The target is bL25, a protein of the large ribosomal subunit, here from Myxococcota. The site of interest combines a surface of strands, bearing both hydrophobic and charged side chains, with a neighbouring loop and helix rich in arginine. The binder is a nanobody.

Target sequence: MEKIAIKAEVREKRGKGPARRLRAAGKLPGVVYGPGVDATPIALSPRALEAGLRTEKRRNQVFELELGETKHSVMVRDLLVHPVSRALLHVDFYVVSEDRPVHTSVPVVTKGRSRGVQRGGKLRQAIRTIDIVAAPSDIPASVVVDITNLDIGDSVYVESLELPANVKATSAPRQFVLGVEEDKRAAARAEAEAAGNGKK

Starting nanobody: QVQLQESGGGLVQAGGSLRLSCAASGSIFIIILAGWYRQAPGKEREQVAGITRFGYTNYADSVKGRFTISRDNDTVYLQMNSLKPEDTAVYYCAADLFDPESGELEFDYWGQGTQVTVSS

Backbone model:
Amino acid sequence: MEKIAIKAEVREKRGKGPARRLRAAGKLPGVVYGPGVDATPIALSPRALEAGLRTEKRRNQVFELELGETKHSVMVRDLLVHPVSRALLHVDFYVVSEDRPVHTSVPVVTKGRSRGVQRGGKLRQAIRTIDIVAAPSDIPASVVVDITNLDIGDSVYVESLELPANVKATSAPRQFVLGVEEDKRAAARAEAEAAGNGKK
Amino acid sequence: QVQLQESGGGLVQAGGSLRLSCAASGSIFIIILAGWYRQAPGKEREQVAGITRFGYTNYADSVKGRFTISRDNDTVYLQMNSLKPEDTAVYYCAADLFDPESGELEFDYWGQGTQVTVSS
């Protein structure tokens, strides 16, 4: 499991109005909590967090939070972002371990060129993420669906997804994921053209 | 200007209960991270309870099972049951406050404190 290190400090003293000082020092406020770890206010440099969130794991990136002499494996539980500037304002870290499966969501991505789409069909993807449970090291960056052999009228449901080892879907098994549908506008035009074919 | 306002302190007999409240006054704010702290004479200030935006809590060992921190959108509460004379202290609310309109986050904001006295 590849972890990205983040150094943080406990915010040991609480005083009125230090928000501008912490930001001026380039620090991001946060909190870490989880089994065996009481909620602890922290301050950290946002650079390592931002770098980790740009990996293929995105919000599922596991970090090694270095808090003084103590280290915790953590994942982002919540991220508060400024509505205009998109600057990070606050982070919640949740402590994870390999012996406790994590419930999370991963993207559903496609590969290949659908036969149905090549024949004029339209790919419809109803869900862009699926809910899974897995140990932190087993969380994939995405679930890949090979759509090469999908033809018009074919559908993929959660139960038919090929999941990596030790990953279980918690979304409903019969939930529709994606399929190839007839393009109704193209079909209507073809019918109109066929109907007028002998009169030109 | 934002201010935290504690209420609910007072004098109570050992074994009794009190409920402290802490609300942000002024503009509308969201409480992101909050805690209750206490300081007895001659002792260092200690956190007795904390609560995150999403309801995750922590408690000092000395108050576990007797105190319960809770919150709604703009108010933080501390229910103190089975009070003991050693719980006598000034209790302070501290919080990180977020203004959703401006996107400003004020952290480590403290109230004035409220006295809790537990008689034997």
């Amino acid at each position: 499991m590849e972890k990205i290190a983040i150094k943080a400090e406990v915010r040991e003293k609480r005083g009125k109005g230090p928000a501008r000082r912490l930001r001026a020092a380039g620090k991001l406020p946060g909190v870490v909590y989880g089994p065996g770890v009481d909620a602890t206010p922290i301050a950290l440099s946002p650079r390592a967090l931002e770098a980790g969130l740009r990996t293929e794991k995105r919000r599922n990136q596991v970090f090694e939070l270095e808090l003084g002499e103590t280290k915790h494996s953590v994942m982002v539980r919540d991220l508060l972002v400024h509505p205009v500037s998109r600057a990070l304002l606050h982070v919640d870290f949740y402590v994870v371990s390999e012996d406790r499966p994590v419930h999370t969501s991963v993207p559903v991505v496609t590969k290949g060129r659908s036969r149905g789409v090549q024949r004029g069909g339209k790919l419809r993807q109803a869900i862009r993420t699926i809910d899974i449970v897995a140990a932190p090291s087993d969380i994939p960056a995405s679930v890949v669906v090979d759509i090469t052999n999908l033809d018009i009228g074919d559908s993929v449901y959660v139960e038919s997804l090929e999941l990596p080892a030790n990953v279980k879907a918690t979304s409903a098994p019969r939930q529709f994921v994606l399929g190839v549908e007839e393009d109704k506008r193209a079909a209507a035009r073809a019918e109109a053209e066929a109907a007028g074919n002998g009169k030109k | 200007q934002v201010q935290l306002q504690e209420s609910g302190g007072g004098l109570v007999q050992a074994g009794g209960s009190l409920r402290l409240s802490c609300a942000a006054s002024g503009s509308i704010f969201i409480i992101i991270l909050a805690g209750w702290y206490r300081q007895a004479p001659g002792k260092e200030r200690e956190q007795v309870a904390g609560i995150t935006r999403f309801g995750y809590t922590n408690y000092a060992d000395s108050v576990k099972g007797r105190f319960t921190i809770s919150r709604d959108n703009d108010t933080v509460y501390l229910q103190m049951n089975s009070l003991k004379p050693e719980d006598t202290a000034v209790y302070y609310c501290a919080a990180d406050l977020f203004d959703p309109e401006s996107g400003e986050l004020e952290f480590d904001y403290w109230g004035q404190g409220t006295q809790v006295t537990v008689s034997s």

All structures and changes in binding described here come from a model that scores predicted interfaces, and none is measured. Residues are numbered sequentially along each chain, not by an antibody scheme. Each candidate carries substitutions in the nanobody and is compared with the template, the best design so far.

What happens with Thr52→Ser, Arg53→Lys and Tyr56→Arg in CDR2? Thr52 rests on the target's Tyr33, Arg53 forms a salt bridge with its Asp78, and Tyr56 lies against its Tyr33 and Tyr94. The candidate scores far below the template and has no reliable pose. Reduced packing around target Tyr33 or an altered salt bridge could be responsible.

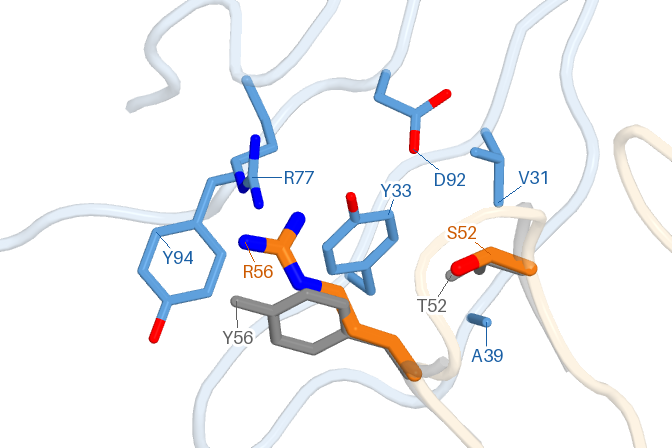
Tyr56→Arg and Thr52→Ser are overlaid on the template's pose near target Tyr33 and Tyr94, with old side chains gray, new ones orange and target residues blue. These views use one predicted model apiece and draw its polar contacts as dashes; the text counts only contacts that most of the models share.

How do Leu105→Ile and Phe107→Ile fare in CDR3? Leu105 touches the target's His90, while Phe107 covers its Pro18, Ala19, Leu22 and Pro29. The score is about level, so the template stays. Ile105 adds target Leu89, and Ile107 keeps Leu22 and Pro29, suggesting that this hydrophobic patch does not require an aromatic ring.

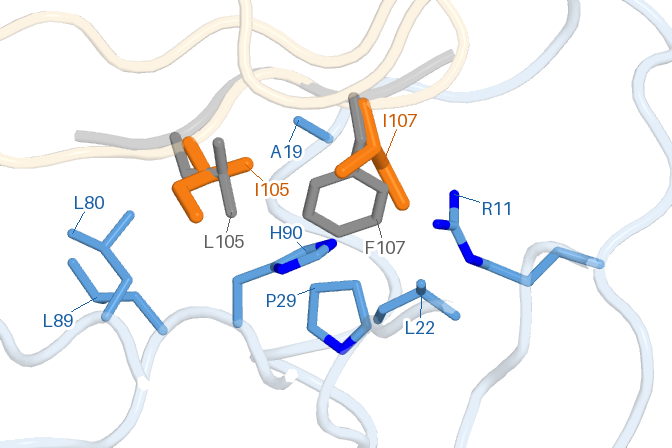
Phe107→Ile and Leu105→Ile appear with target Leu22, Pro29, Leu89 and His90.

What about Arg53→Phe, Phe98→Met and Gly103→Ser? Arg53 pairs with the target's Asp78. In CDR3, Phe98 lies on target Leu80 and Leu89, and Gly103 grazes His82, Pro83 and Leu89. This candidate is far inferior by the score, with no dependable placement. Phenylalanine cannot form a salt bridge, which is one plausible cause.

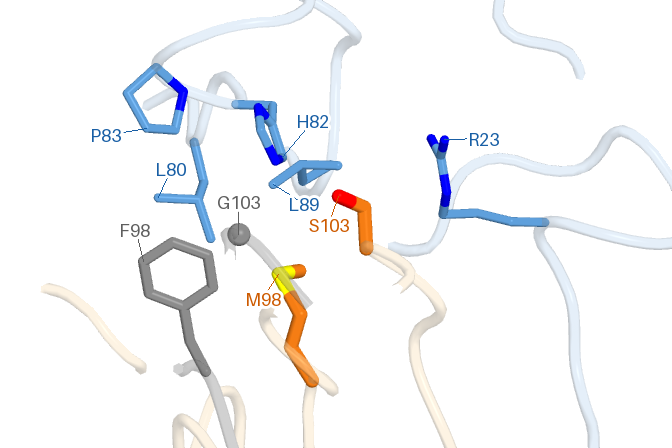
Phe98→Met and Gly103→Ser are shown with target Leu80, His82, Pro83 and Leu89.

Where do Tyr56→His, Ser102→Val and Leu105→Ile lead? Tyr56 contacts the target's Tyr33 and Tyr94, Ser102 in CDR3 brushes its His82, and Leu105 meets its His90. The candidate is predicted to bind better and becomes the template. His56 keeps target Tyr33 and hydrogen-bonds to the backbone of Gly34 and Val37. Ile105 packs against target Ala19, Leu80, Leu89 and His90 and makes a backbone hydrogen bond with Ala19, while Val102 remains peripheral. A closer fit at 56, 105 or both may explain the gain.

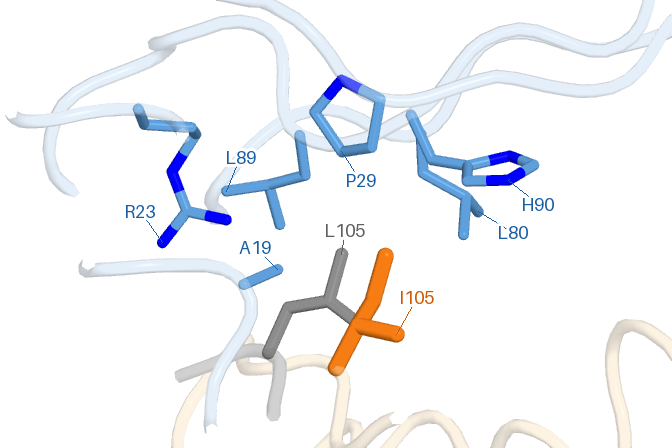
Leu105→Ile is drawn among target Ala19, Leu80, Leu89 and His90.

What comes of Phe54→His and Gly103→Leu? Phe54, in CDR2, lies against the target's Asp78, and Gly103 hardly reaches its His82 and Leu89. The pair scores above the template and is carried forward. His54 hydrogen-bonds to target Asp78 and packs against Arg77, while Leu103 settles on His82 and Pro83. A polar ring suits a carboxylate neighbour, and leucine supplies a surface that glycine lacks, so either could contribute.

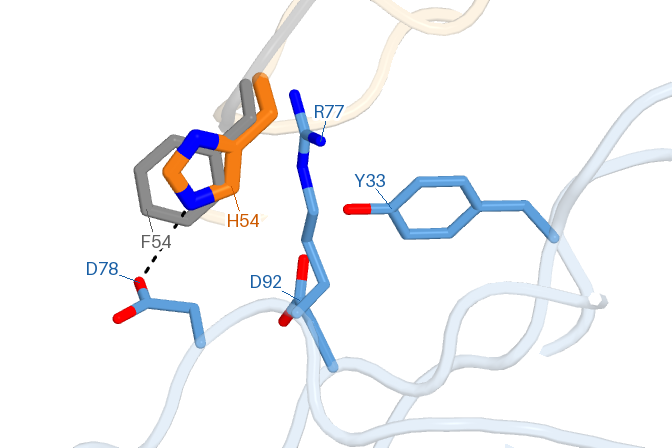
Phe54→His is shown beside target Arg77 and Asp78.

How does the design respond to His54→Arg, Phe98→His and Glu106→Ser? His54 engages the target's Arg77 and Asp78. In CDR3, Phe98 touches target Leu80 and Glu106 touches Pro18. Predicted binding is far worse. Arg54 lies against target Asp78 without a salt bridge or hydrogen bond, His98 puts a polar ring on Leu80, and Ser106 only skims Ala19. Arginine may also be unwelcome so near the target's Arg77.

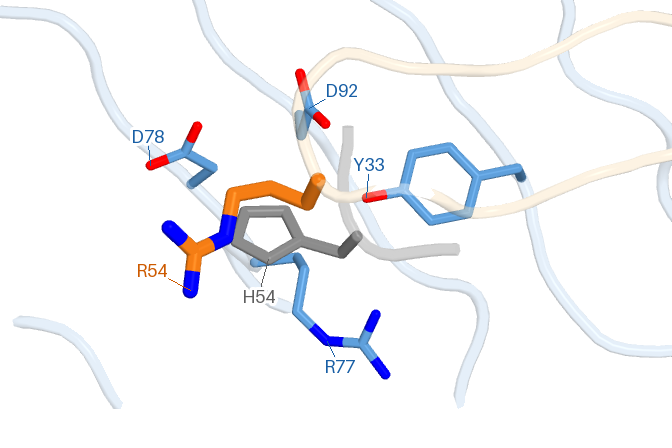
His54→Arg appears with target Arg77 and Asp78.

What do Phe98→Leu and Leu103→Gly do? Phe98 sits on the target's Leu80, and Leu103 on its His82 and Pro83. The candidate scores below the template. Leu98 makes no lasting contact, Gly103 is marginal again, and the nanobody's Glu104 loses hydrogen bonds to the target backbone. Both substitutions remove bulk, probably leaving this hydrophobic stretch less well covered.

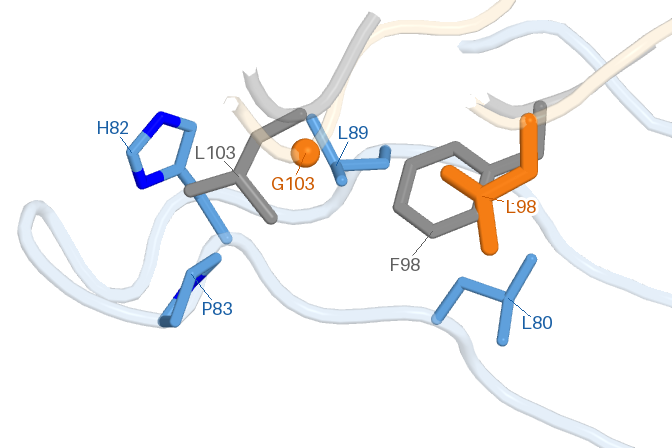
Leu103→Gly and Phe98→Leu are drawn near target Leu80, His82 and Pro83.

What follows from Leu33→Glu and Asp108→Glu? Leu33, in CDR1, packs against the target's Val31 and Pro41, and Asp108, in CDR3, against its Arg14 and Lys16. The result is far inferior by the score, and the pose moves. Glu33 turns to target Arg11 and His90, while Glu108 meets Lys13 and the Gly15 backbone. The new salt bridge to Arg11 apparently cannot make up for lost hydrophobic packing and disturbed CDR2 contacts.

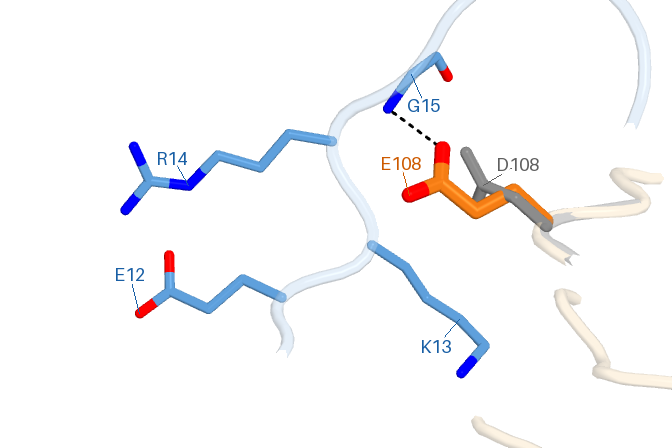
Asp108→Glu is shown beside target Lys13, Arg14 and Gly15.

How do Ile32→Leu, Val102→Asp and Phe107→Leu compare? Ile32, in CDR1, touches the target's His90, and Val102 has no stable partner. Phe107 spans target Arg11, Ala19, Leu22 and Pro29, with a backbone hydrogen bond to Gly17. This candidate scores above the template and replaces it. Leu32 keeps target His90, Asp102 stays free, and Leu107 retains Arg11, Leu22 and Pro29. The contacts do not readily explain the gain, though added negative charge might suit so basic a site.

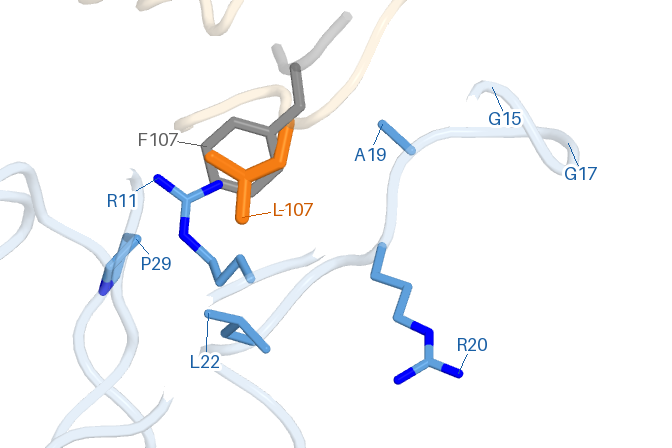
Phe107→Leu appears with target Arg11, Ala19, Leu22 and Pro29.

What is the effect of Ala95→Leu and Glu104→Ser in CDR3? Ala95 has no regular contact, whereas Glu104 forms a salt bridge with the target's Arg23. Predicted binding is essentially unchanged, and the template stands. Neither new side chain holds on to the target, which suggests that this salt bridge is dispensable.

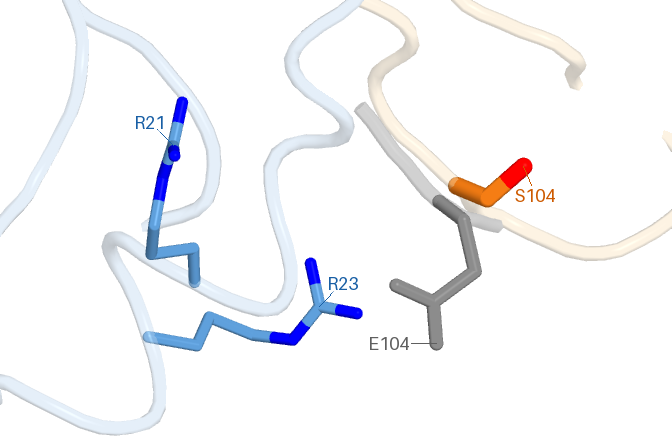
Glu104→Ser is drawn near target Arg21 and Arg23.

What happens with His54→Gly and His56→Tyr? His54 contacts the target's Arg77 and hydrogen-bonds to its Asp78, and His56 rests on its Tyr33. The candidate roughly ties with the template, which is kept. Gly54 loses touch, but Tyr56 spreads over target Tyr33, Gly34 and Tyr94 and hydrogen-bonds to the Gly34 backbone. The effects may cancel, or neither histidine may matter much.

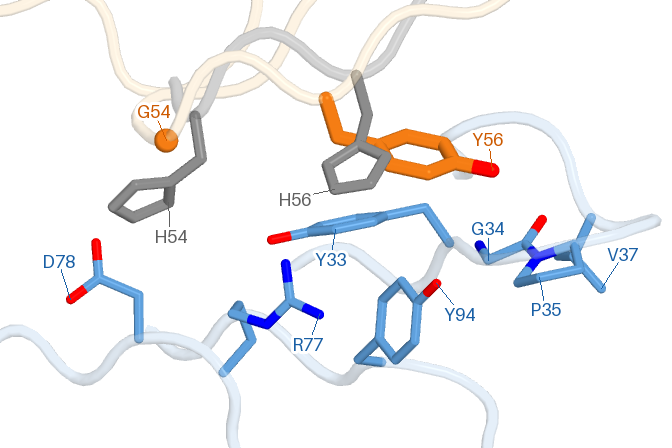
His56→Tyr and His54→Gly are shown with target Tyr33, Gly34, Arg77, Asp78 and Tyr94.

What of Leu32→Ile, Asp96→Ser and Tyr109→Ala? Leu32 meets the target's His90. In CDR3, Asp96 pairs with target Arg11 and Tyr109 lies on Ala19. The score falls far below the template's. Ile32 keeps its partner, Ser96 trades the salt bridge for hydrogen bonds to target Lys13 and Arg20, and Ala109 loses contact. Since Ile32 was already in earlier templates, the missing charge and ring are likelier causes.

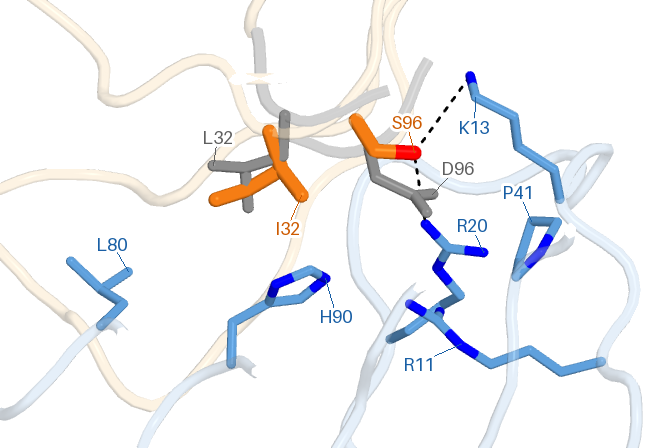
Asp96→Ser and Leu32→Ile appear with target Arg11, Lys13, Arg20 and His90.

How do Thr52→Leu, Leu107→Tyr and Asp108→Asn fare? Thr52 touches the target's Tyr33, Leu107 its Arg11, Leu22 and Pro29, and Asp108 its Lys13. The candidate is predicted to bind far worse, and no trustworthy pose emerges. Crowding at 52, a hydroxyl in the hydrophobic patch or lost charge beside the basic loop could each contribute.

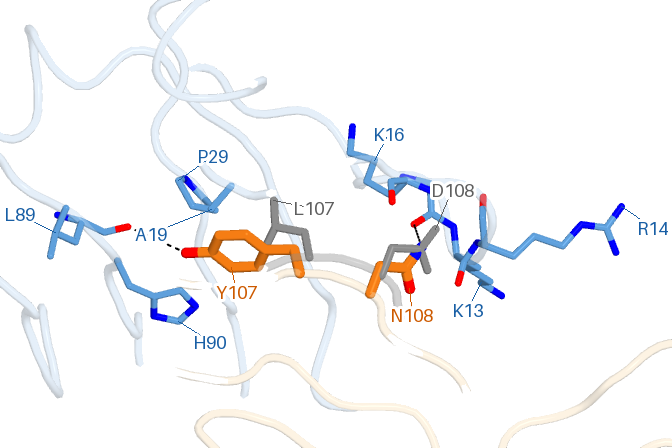
Leu107→Tyr and Asp108→Asn are drawn near target Lys13, Arg14, Ala19 and Pro29.

Where do Ile105→Trp and Leu107→Gln lead? Ile105 lies on the target's Leu89, and Leu107 on its Arg11, Leu22 and Pro29. By the score, the candidate is far inferior. Trp105 takes over the patch that Leu107 occupied, while Gln107 hydrogen-bonds to target Arg11 and the Arg20 backbone. The rearranged loop presumably fits less well than the pair of aliphatic side chains did.

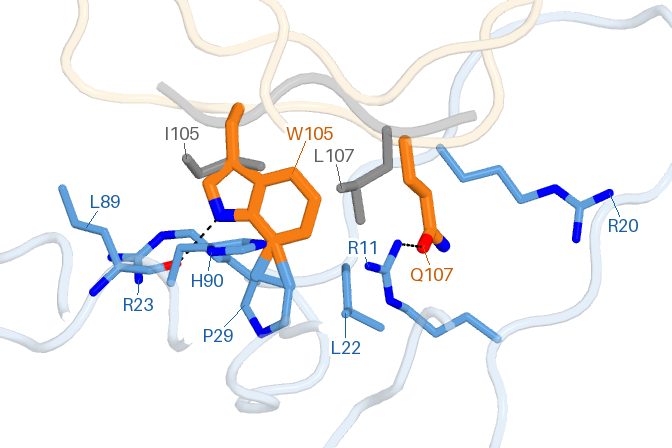
Ile105→Trp and Leu107→Gln are shown with target Arg11, Arg20, Leu22, Pro29 and Leu89.

What results from Leu33→Thr, Asp96→Arg and Leu103→Phe? Leu33 covers the target's Val31 and Pro41, Asp96 pairs with its Arg11, and Leu103 covers its His82 and Pro83. The candidate scores far below the template and cannot be placed with confidence. Charge reversal facing target Arg11 is a natural suspect, although threonine also offers less hydrophobic surface.

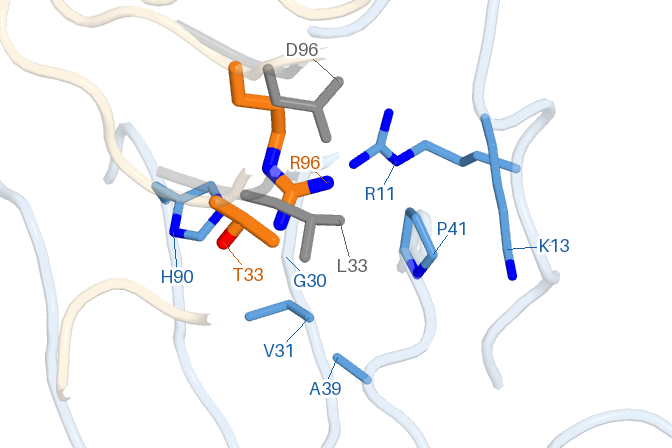
Asp96→Arg and Leu33→Thr appear with target Arg11, Val31 and Pro41.

What do Arg53→Leu, Asp96→Glu and Ile105→Lys do? Arg53 and Asp96 form salt bridges with the target's Asp78 and Arg11 respectively, and Ile105 touches its Leu89. Modelled binding is far worse, with the pose uncertain. Leucine cannot pair with an acid and lysine brings charge to a hydrophobic spot, so the longer glutamate cannot be judged separately.

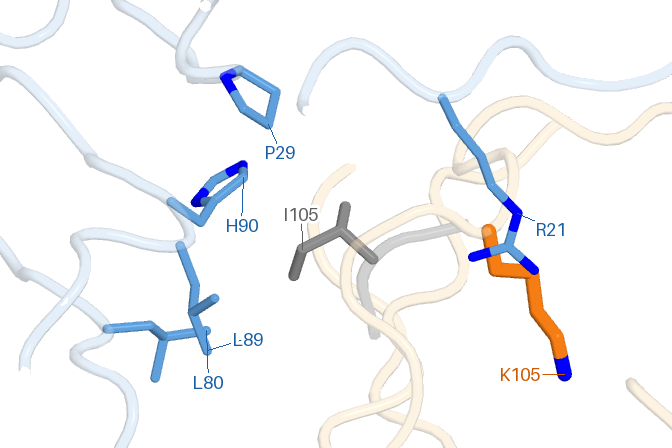
Ile105→Lys is overlaid on the template's pose near target Leu80, Leu89 and His90.

How does the design respond to Leu32→Met, Leu103→Arg and Leu107→Arg? Leu32 contacts the target's His90, Leu103 its His82 and Pro83, and Leu107 its Arg11, Leu22 and Pro29. This candidate scores far below the template. Met32 keeps its partner, but Arg103 makes only glancing contact, and Arg107 gives up target Pro29 while hydrogen-bonding to the backbone of Glu12 and Arg20. Lost packing and extra positive charge at a basic site are the likely costs.

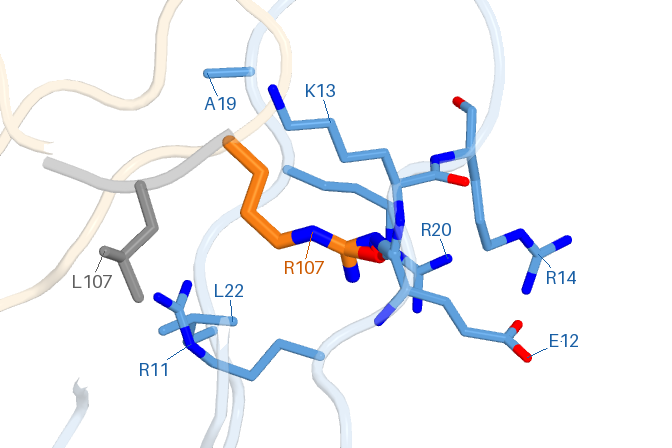
Leu107→Arg is drawn among target Arg11, Glu12, Arg20 and Leu22.

The best design overall carries Ile32→Leu, Phe54→His, Tyr56→His, Ser102→Asp, Gly103→Leu, Leu105→Ile and Phe107→Leu. It is predicted to bind far better than the starting nanobody, with a confidently modelled interface.

Final nanobody: QVQLQESGGGLVQAGGSLRLSCAASGSIFIILLAGWYRQAPGKEREQVAGITRHGHTNYADSVKGRFTISRDNDTVYLQMNSLKPEDTAVYYCAADLFDPEDLEIELDYWGQGTQVTVSS

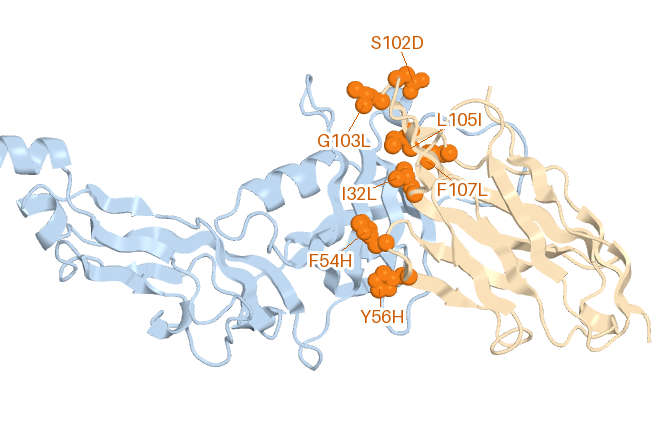
The final complex is shown with the target pale blue, the nanobody pale orange and the side chains that differ from the start as orange spheres.

What does this target want from a binder? Substitutions always came in groups, so each preference is an inference. The predictions favor hydrophobic coverage by CDR3: Phe98 on target Leu80, Leu103 on His82 and Pro83, a medium aliphatic side chain at 105 near Leu89, and leucine or a similar nonpolar residue at 107 on Leu22 and Pro29. They also favor keeping Leu33 on target Val31 and Pro41, and Thr52 and an aromatic ring at 56 against target Tyr33.

Among the charges, they favor the nanobody's Arg53 opposite target Asp78 and its Asp96 opposite target Arg11, since every candidate altering either scores far lower. Nanobody positions 54, 102 and 104 look more forgiving. The predictions argue against polar or charged residues on the hydrophobic patches, against tryptophan at 105, and against adding positive charge to CDR3.